Nanobody variants against a YCII-related domain-containing protein

The target is a YCII-related domain-containing protein from Bacteroidota: MKLLFKTANPETLKSAIIRKIEDAELKTWSILESGEVKYLKHTQQWGDKGVILLTTDTEKGALVVKVLKFPSVTEELKDFEGYYYGRFCEIIFVNFPGRFTSIERIGV

The starting nanobody, numbered sequentially along its chain: QLQLVESGGGLVQAGGSMRLSCAASGSISNHEMGWHRQAPGKQRELVAAIFVGLTNYDDSVKGRFTISRDNTKNTVYLQMNSLKVEDTAVYYCARWDFVYATATYWGQGTQVTVSS

Modelled complex:
Amino acid sequence: MKLLFKTANPETLKSAIIRKIEDAELKTWSILESGEVKYLKHTQQWGDKGVILLTTDTEKGALVVKVLKFPSVTEELKDFEGYYYGRFCEIIFVNFPGRFTSIERIGV
Amino acid sequence: QLQLVESGGGLVQAGGSMRLSCAASGSISNHEMGWHRQAPGKQRELVAAIFVGLTNYDDSVKGRFTISRDNTKNTVYLQMNSLKVEDTAVYYCARWDFVYATATYWGQGTQVTVSS
């Protein structure tokens, strides 16, 4: 599953979200950096079990949001993706409400 | 295809130390890497995992084992200290693929034997 946030400028929106976390304006989030890839990590129980990857689709005009669950976590995680996507959506709705026009859920 | 090759196993006395290495034929930078072990007659169990700088350990090895990685060498390490007889097992390196939720690449394993 992934979410698409339709936006005229997906790279600018991605950068703004990452900058807000790097500037410590969102205290429950941190950035986990590997080379040029920056992952969003929640600081509580979800961040121990996965990260969020932001990518862009300039042809569709979308910010692409995907929860990456660590495969080494084998315990049953009821509703994990829903909670993690919900926590990310809080960032967008609260801090960037005018920066997207629609949200699309893409299946698996 | 991705190949994982473990090395560094062998015989060691209880209380001793050993370092395992896992050389990957491809990039490990944006994948979860890990070590599992399988003792005779037991199921394979997670020992340690690493994603970027985030680590996770089985409680039985916490404080004694350290997983690390060198992305420039595509290599994962397991430093094992204060070894116990119950650490005796075949140790397997793994890479998980987030795109294929069940896809796991395994090495051939390296034997670790801890004698009293």
């Amino acid at each position: 599953m992934k979410l698409l946030f339709k936006t005229a400028n997906p790279e600018t929106l991605k950068s703004a979200i990452i900058r807000k976390i790097e500037d410590a304006e969102l205290k429950t989030w941190s950035i986990l950096e590997s080379g040029e890839v920056k992952y969003l990590k929640h600081t509580q129980q979800w961040g121990d079990k996965g990260v969020i990857l932001l990518t862009t689709d300039t042809e569709k005009g979308a910010l692409v949001v995907k929860v990456l669950k660590f495969p080494s976590v084998t315990e049953e995680l009821k509703d994990f993706e829903g909670y993690y996507y919900g926590r990310f959506c809080e960032i967008i709705f609260v801090n960037f409400p005018g920066r997207f026009t629609s949200i699309e859920r893409i299946g698996v | 295809q991705l190949q994982l090759v473990e090395s560094g196993g062998g015989l060691v006395q209880a209380g001793g130390s050993m370092r395992l290495s896992c050389a990957a034929s491809g990039s490990i930078s944006n994948h979860e890497m890990g070590w599992h072990r399988q003792a005779p007659g037991k199921q394979r169990e997670l020992v340690a995992a690493i994603f970027v700088g985030l680590t996770n350990y089985d409680d039985s090895v916490k404080g004694r084992f350290t997983i690390s990685r060198d992305n420039t060498k595509n290599t994962v390490y397991l430093q094992m200290n204060s070894l116990k007889v119950e650490d005796t097992a075949v140790y397997y390196c793994a890479r998980w693929d987030f795109v294929y939720a069940t896809a796991t690449y395994w090495g051939q394993g390296t034997q670790v034997t801890v004698s009293s």

All structures and effects on binding described here are computed predictions, not measurements.

The first mutant is E32F/W96I. Binder E32, in CDR1, lies against target F70, P71 and S72 and hydrogen-bonds to the side chain and backbone of S72, while W96 in CDR3 rests on target P71 and S72. According to the prediction, the pair makes the binder far worse at holding the target. No reliable pose emerges. Phenylalanine cannot supply those hydrogen bonds and isoleucine covers less surface than tryptophan, so either could be responsible.

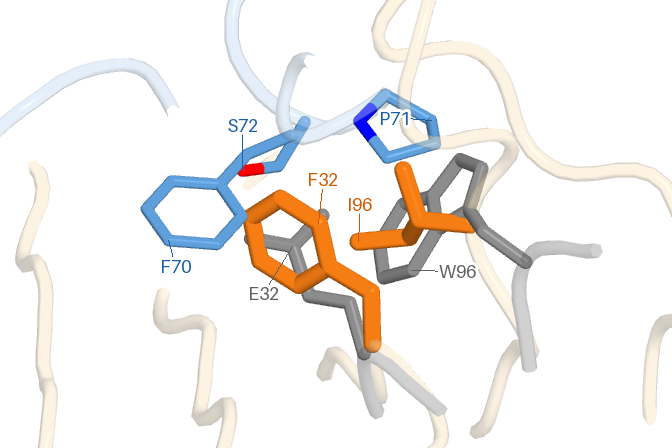
E32F/W96I is laid onto the parent's pose near target F70, P71 and S72, with old side chains gray, new ones orange and target residues blue. Only one of the repeated predictions is pictured each time, with dashes for its possible hydrogen bonds; the discussion ignores those that don't recur across predictions.

In L54V/F98I, the CDR2 leucine being replaced touches target L32, K41 and F70, and the CDR3 phenylalanine touches target L68, F70 and P71. Predicted recognition of the target improves, and this becomes the parent sequence. V54 keeps the same partners, while I98 keeps target L68 and P71 but gives up F70. The shorter valine may fit more comfortably, though the contacts don't explain the gain.

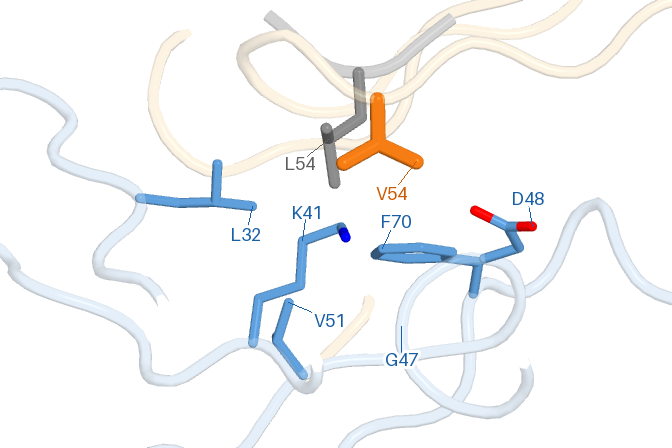
L54V is shown with target L32, K41 and F70.

Next comes N56R/I98F. N56 in CDR2 only grazes target S72, and I98 sits on target L68 and P71. Upon these replacements, the complex is predicted to form less readily, so the parent sequence stays. R56 hydrogen-bonds to target S72 and reaches V73, and F98 spreads over target Y39, V51, L68, F70 and P71. Binder F51 loses target V51, however, so the added contacts may come at the expense of existing packing.

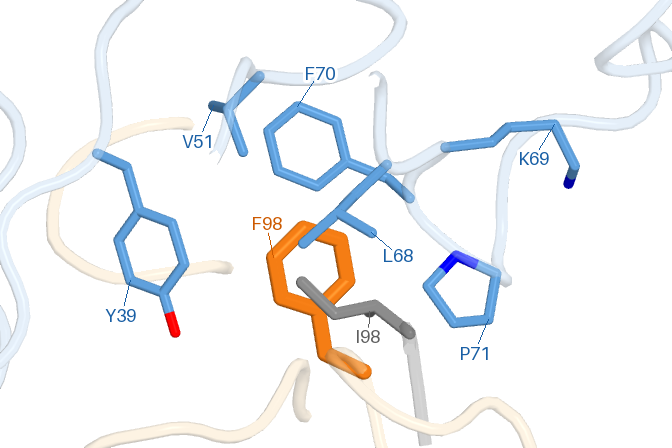
I98F is shown among target Y39, V51, L68, F70 and P71.

S29I/E32A changes a CDR1 serine that brushes target S34 and the glutamate bonded to target S72. I'd call it a heavy loser for predicted binding. The binder has no dependable placement. Alanine's inability to make the glutamate's hydrogen bonds is my main suspect, although S29I may contribute.

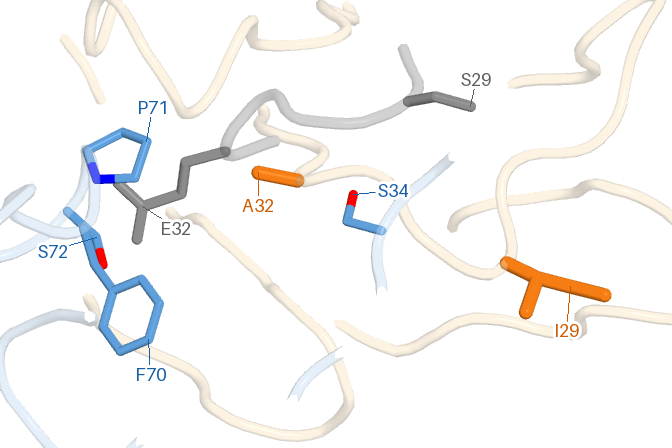
S29I/E32A is shown with target S34, F70, P71 and S72.

N30T/E32L alters the same glutamate along with CDR1's N30, which lies against target V37 and Y39 and hydrogen-bonds to the tyrosine. The prediction has this mutant holding the target far less well. Its pose is uncertain. Leucine is close to glutamate in size, which suggests that bulk alone is not enough, but the threonine could also disturb the bond to target Y39.

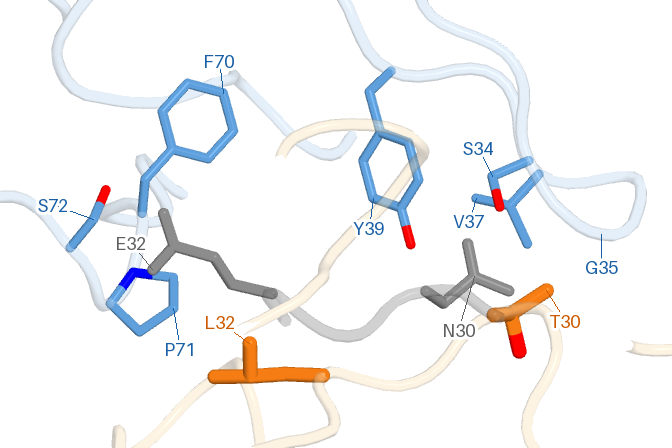
N30T/E32L is shown with target V37, Y39, P71 and S72.

G53D/N56R lies within CDR2, where G53 has no consistent target contact and N56 skims target S72. Modelled recognition is better than in the parent sequence, and both replacements are carried forward. D53 only grazes target L32. R56 rests on target V73 and forms a salt bridge with E75, despite the like charge of target K49 nearby. Arginine's reach plausibly helps, but its share of the gain isn't isolated.

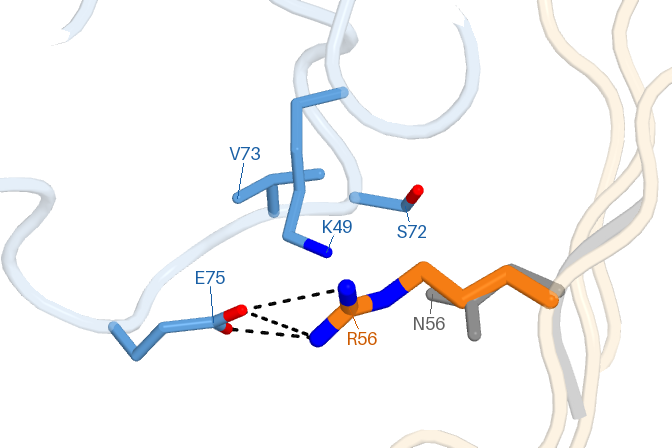
N56R is shown with target K49, S72, V73 and E75.

I98F is now tried alone, in a parent whose I98 touches only target L68. The complex is predicted to form far more readily, making this the new parent sequence. F98 covers target L68, K69, F70 and P71, and binder V99 settles onto target Y39 and L68, although binder F51 leaves target L32. The broad ring probably seats CDR3 better. This sequence differs from the earlier N56R/I98F mutant only by G53D, so the aspartate seems to matter in a way its contacts don't reveal.

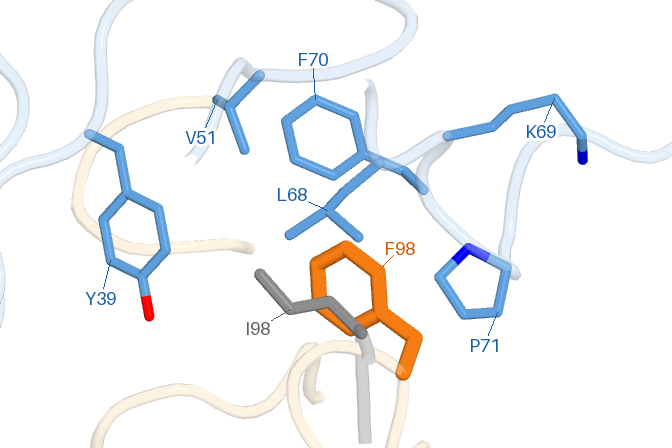
I98F is shown with target Y39, L68, K69, F70 and P71.

A49T/V54K changes two CDR2 residues: A49 is just within reach of target S72, and V54 lies against target K41 and F70. I'd rate it a big loser in the prediction. No trustworthy pose is found. A lysine beside target K41 could be repelled, and the threonine might crowd target S72.

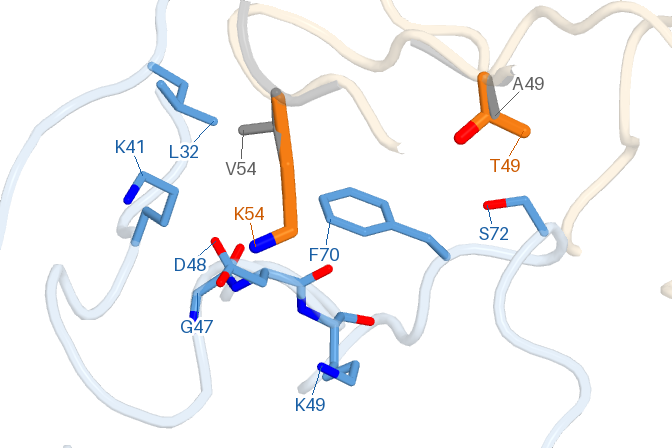
A49T/V54K is laid onto the parent's pose near target K41, F70 and S72.

R56S replaces an arginine that, in the current parent, hydrogen-bonds to target S72 and the backbone of D48 while leaning on V73. According to the prediction, the binder becomes far worse at holding the target. It has no settled position. Serine is presumably too short to span those residues, and it also lacks the charge.

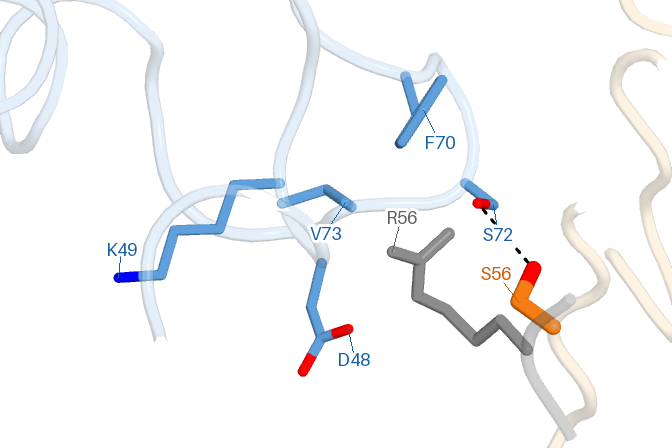
R56S is shown with target D48, S72 and V73.

N30F/E32L returns to CDR1. N30 now hydrogen-bonds through its backbone to target S34 as well as engaging V37 and Y39, and E32 still bonds to target S72. Computed recognition is far poorer than in the parent sequence. There is no reliable pose to inspect, but neither hydrophobic side chain can hydrogen-bond, which is a likely cause.

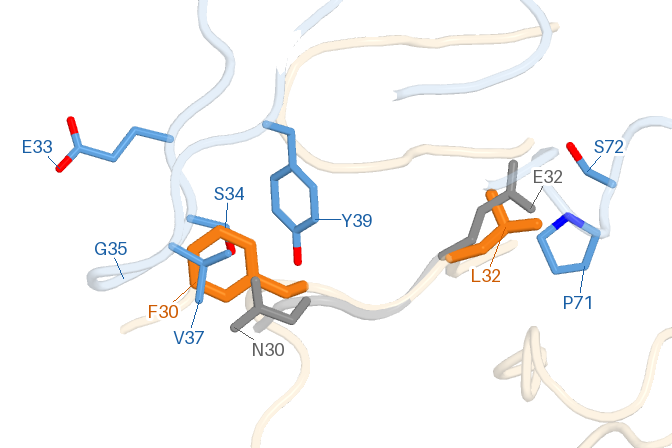
N30F/E32L is laid onto the parent's pose near target S34, Y39 and S72.

N30H/V99L changes that same asparagine and the CDR3 valine resting on target Y39 and L68. With these replacements, the modelled complex forms much less readily. H30 merely brushes target S34 and G35, and L99 hardly meets target L68. Binder S29 gains a backbone hydrogen bond to target S34 and binder F51 regains target L32, but this apparently cannot make up for both altered positions leaving target Y39.

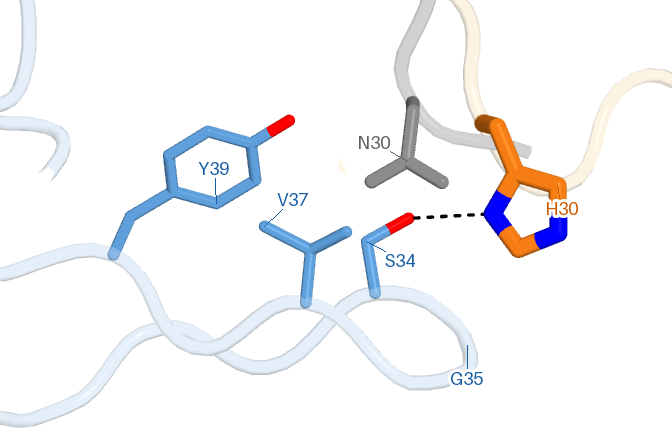
N30H is shown with target S34, G35, V37 and Y39.

In S29L/V52W, the original serine skims target S34 and the CDR2 valine sits against target L32. I'd call this a loser for predicted binding by a wide margin. The binder cannot be placed with confidence. Tryptophan may be too large for the valine's space, though the leucine isn't ruled out.

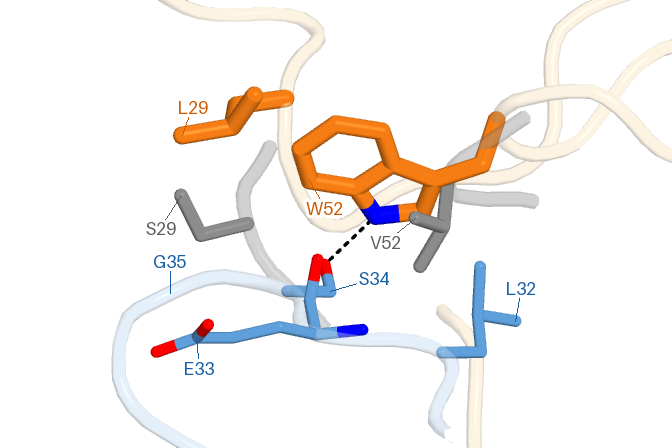
S29L/V52W is shown with target L32, E33, S34 and G35.

R56L/Y100D replaces the arginine spanning target D48, S72 and V73, plus a CDR3 tyrosine that lightly touches target V37 and L53. The predicted hold on the target is far weaker. L56 lies on target S72 and V73 without hydrogen bonds, and D100 finds no lasting partner. Elsewhere, binder N30 gains a hydrogen bond to target S34 but loses V37, binder F98 trades target K69 for V51, and binder F51 loses target V51. Losing arginine's polar tip would fit the R56S result, although Y100D may add to the cost.

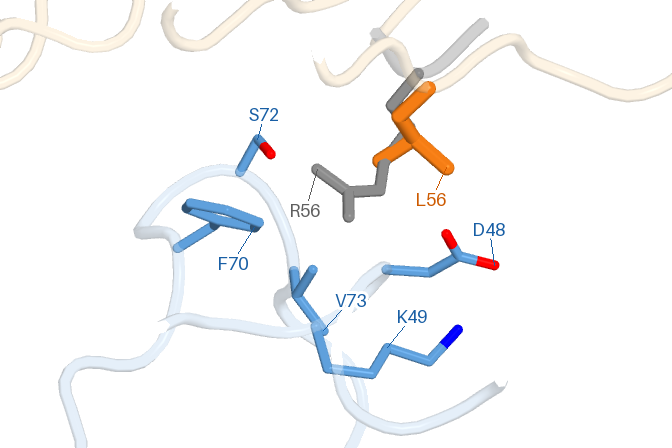
R56L is shown with target D48, K49, S72 and V73.

F51I changes the CDR2 ring nestled among target Y39, V51 and F70. In this variant, predicted recognition falls far below that of the parent sequence. No convincing pose remains. Isoleucine is still hydrophobic, so this patch probably needs the size and flat face of a ring.

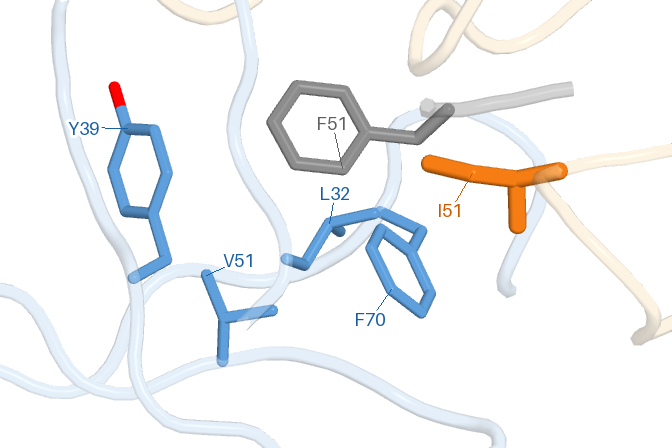
F51I is shown with target L32, Y39, V51 and F70.

F51N/Y100F alters the same ring and the tyrosine at the edge of target V37 and L53. Upon these replacements, the complex is expected to form far less readily. Its geometry is unresolved. Y100F only removes a hydroxyl, so I suspect the small, polar asparagine facing a hydrophobic patch.

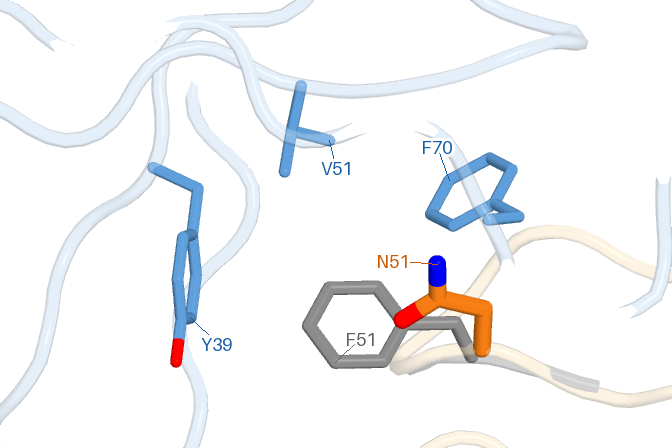
F51N is laid onto the parent's pose near target Y39, V51 and F70.

V52Y replaces only the valine that touches target L32. I'd count it a major loser for modelled binding. No clear pose results. Together with the tryptophan mutant, it suggests there is little room here for a large aromatic side chain.

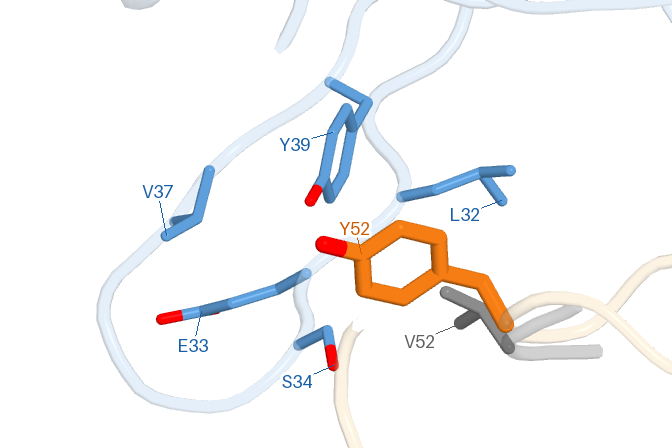
V52Y is laid onto the parent's pose near target L32, S34 and Y39.

F51R/F98V changes both phenylalanines that meet target F70, one also touching target Y39 and V51, the other L68, K69 and P71. According to the prediction, the binder holds the target far worse. Its placement is unreliable. Burying a charge at 51 and shrinking the side chain at 98 could each be costly.

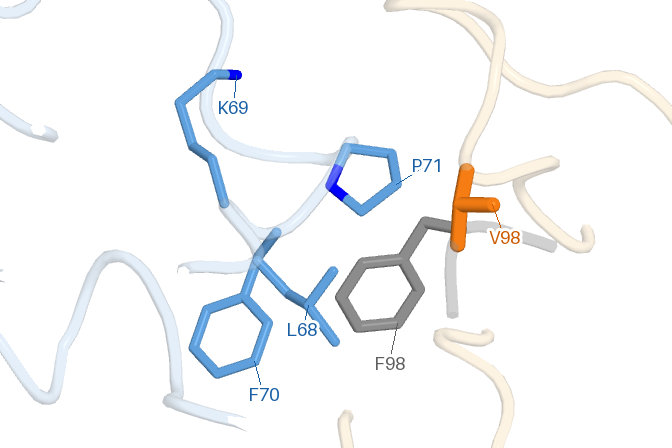
F98V is laid onto the parent's pose near target L68, K69, F70 and P71.

N30D/V99R replaces the asparagine that engages target S34, V37 and Y39 and the valine on target Y39 and L68. Predicted recognition is much poorer than in the parent sequence. D30 retains only a hydrogen bond to target S34, while R99 keeps the valine's partners. Binder S29 and V52 pick up target S34, binder F51 trades target V51 for L32, and binder F98 loses target K69. Aspartate lacks asparagine's hydrogen-bond donor, which may explain its departure from target Y39, though arginine's bulk could also shift the loops.

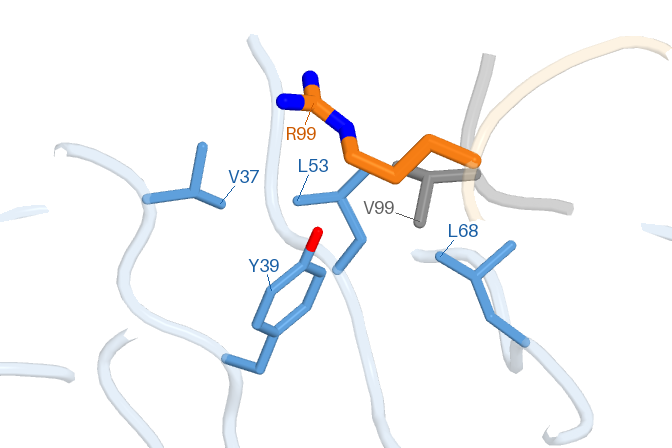
V99R is shown with target V37, Y39, L53 and L68.

The best design overall carries G53D/L54V/N56R, with F98 back as it began, and is predicted to bind far better than the start, with a confidently modelled interface: QLQLVESGGGLVQAGGSMRLSCAASGSISNHEMGWHRQAPGKQRELVAAIFVDVTRYDDSVKGRFTISRDNTKNTVYLQMNSLKVEDTAVYYCARWDFVYATATYWGQGTQVTVSS

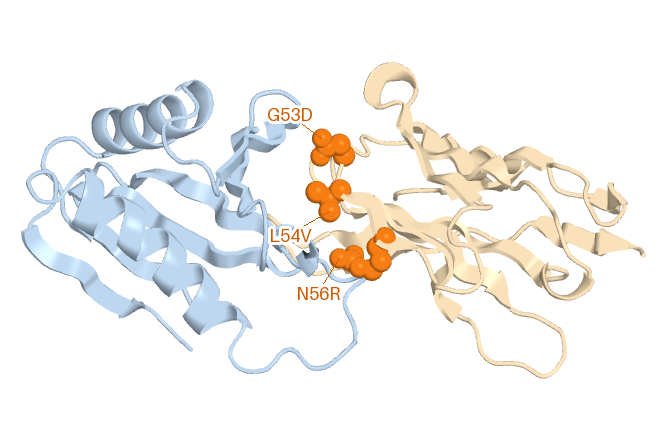
The whole final complex is shown with the target pale blue, the binder pale orange and side chains that differ from the start as orange spheres.

For this target, the predictions favor phenylalanines at binder positions 51 and 98, the first against target Y39, V51 and F70 and the second along target L68 to P71. Isoleucine is a much poorer substitute at either in the final setting. Around these rings they favor compact valines: 52 on target L32, 54 on target K41 and F70, and 99 on target Y39 and L68.

They also favor specific polar partners. Binder N30 bonds to target S34 and Y39, binder E32 to target S72, and binder R56 to target S72 and the D48 backbone, with binder W96 and framework L46 also resting against S72. The R56 and F98 combination does better with aspartate than glycine at binder position 53. The case for N30, E32, V54, W96 and V99 is less direct, since each is only changed alongside another residue.

The predictions argue against large aromatics at binder position 52 and against giving up the arginine at 56. More tentatively, they disfavor hydrophobic replacements at 30 and 32 and positive charges at 51, 54 and 99.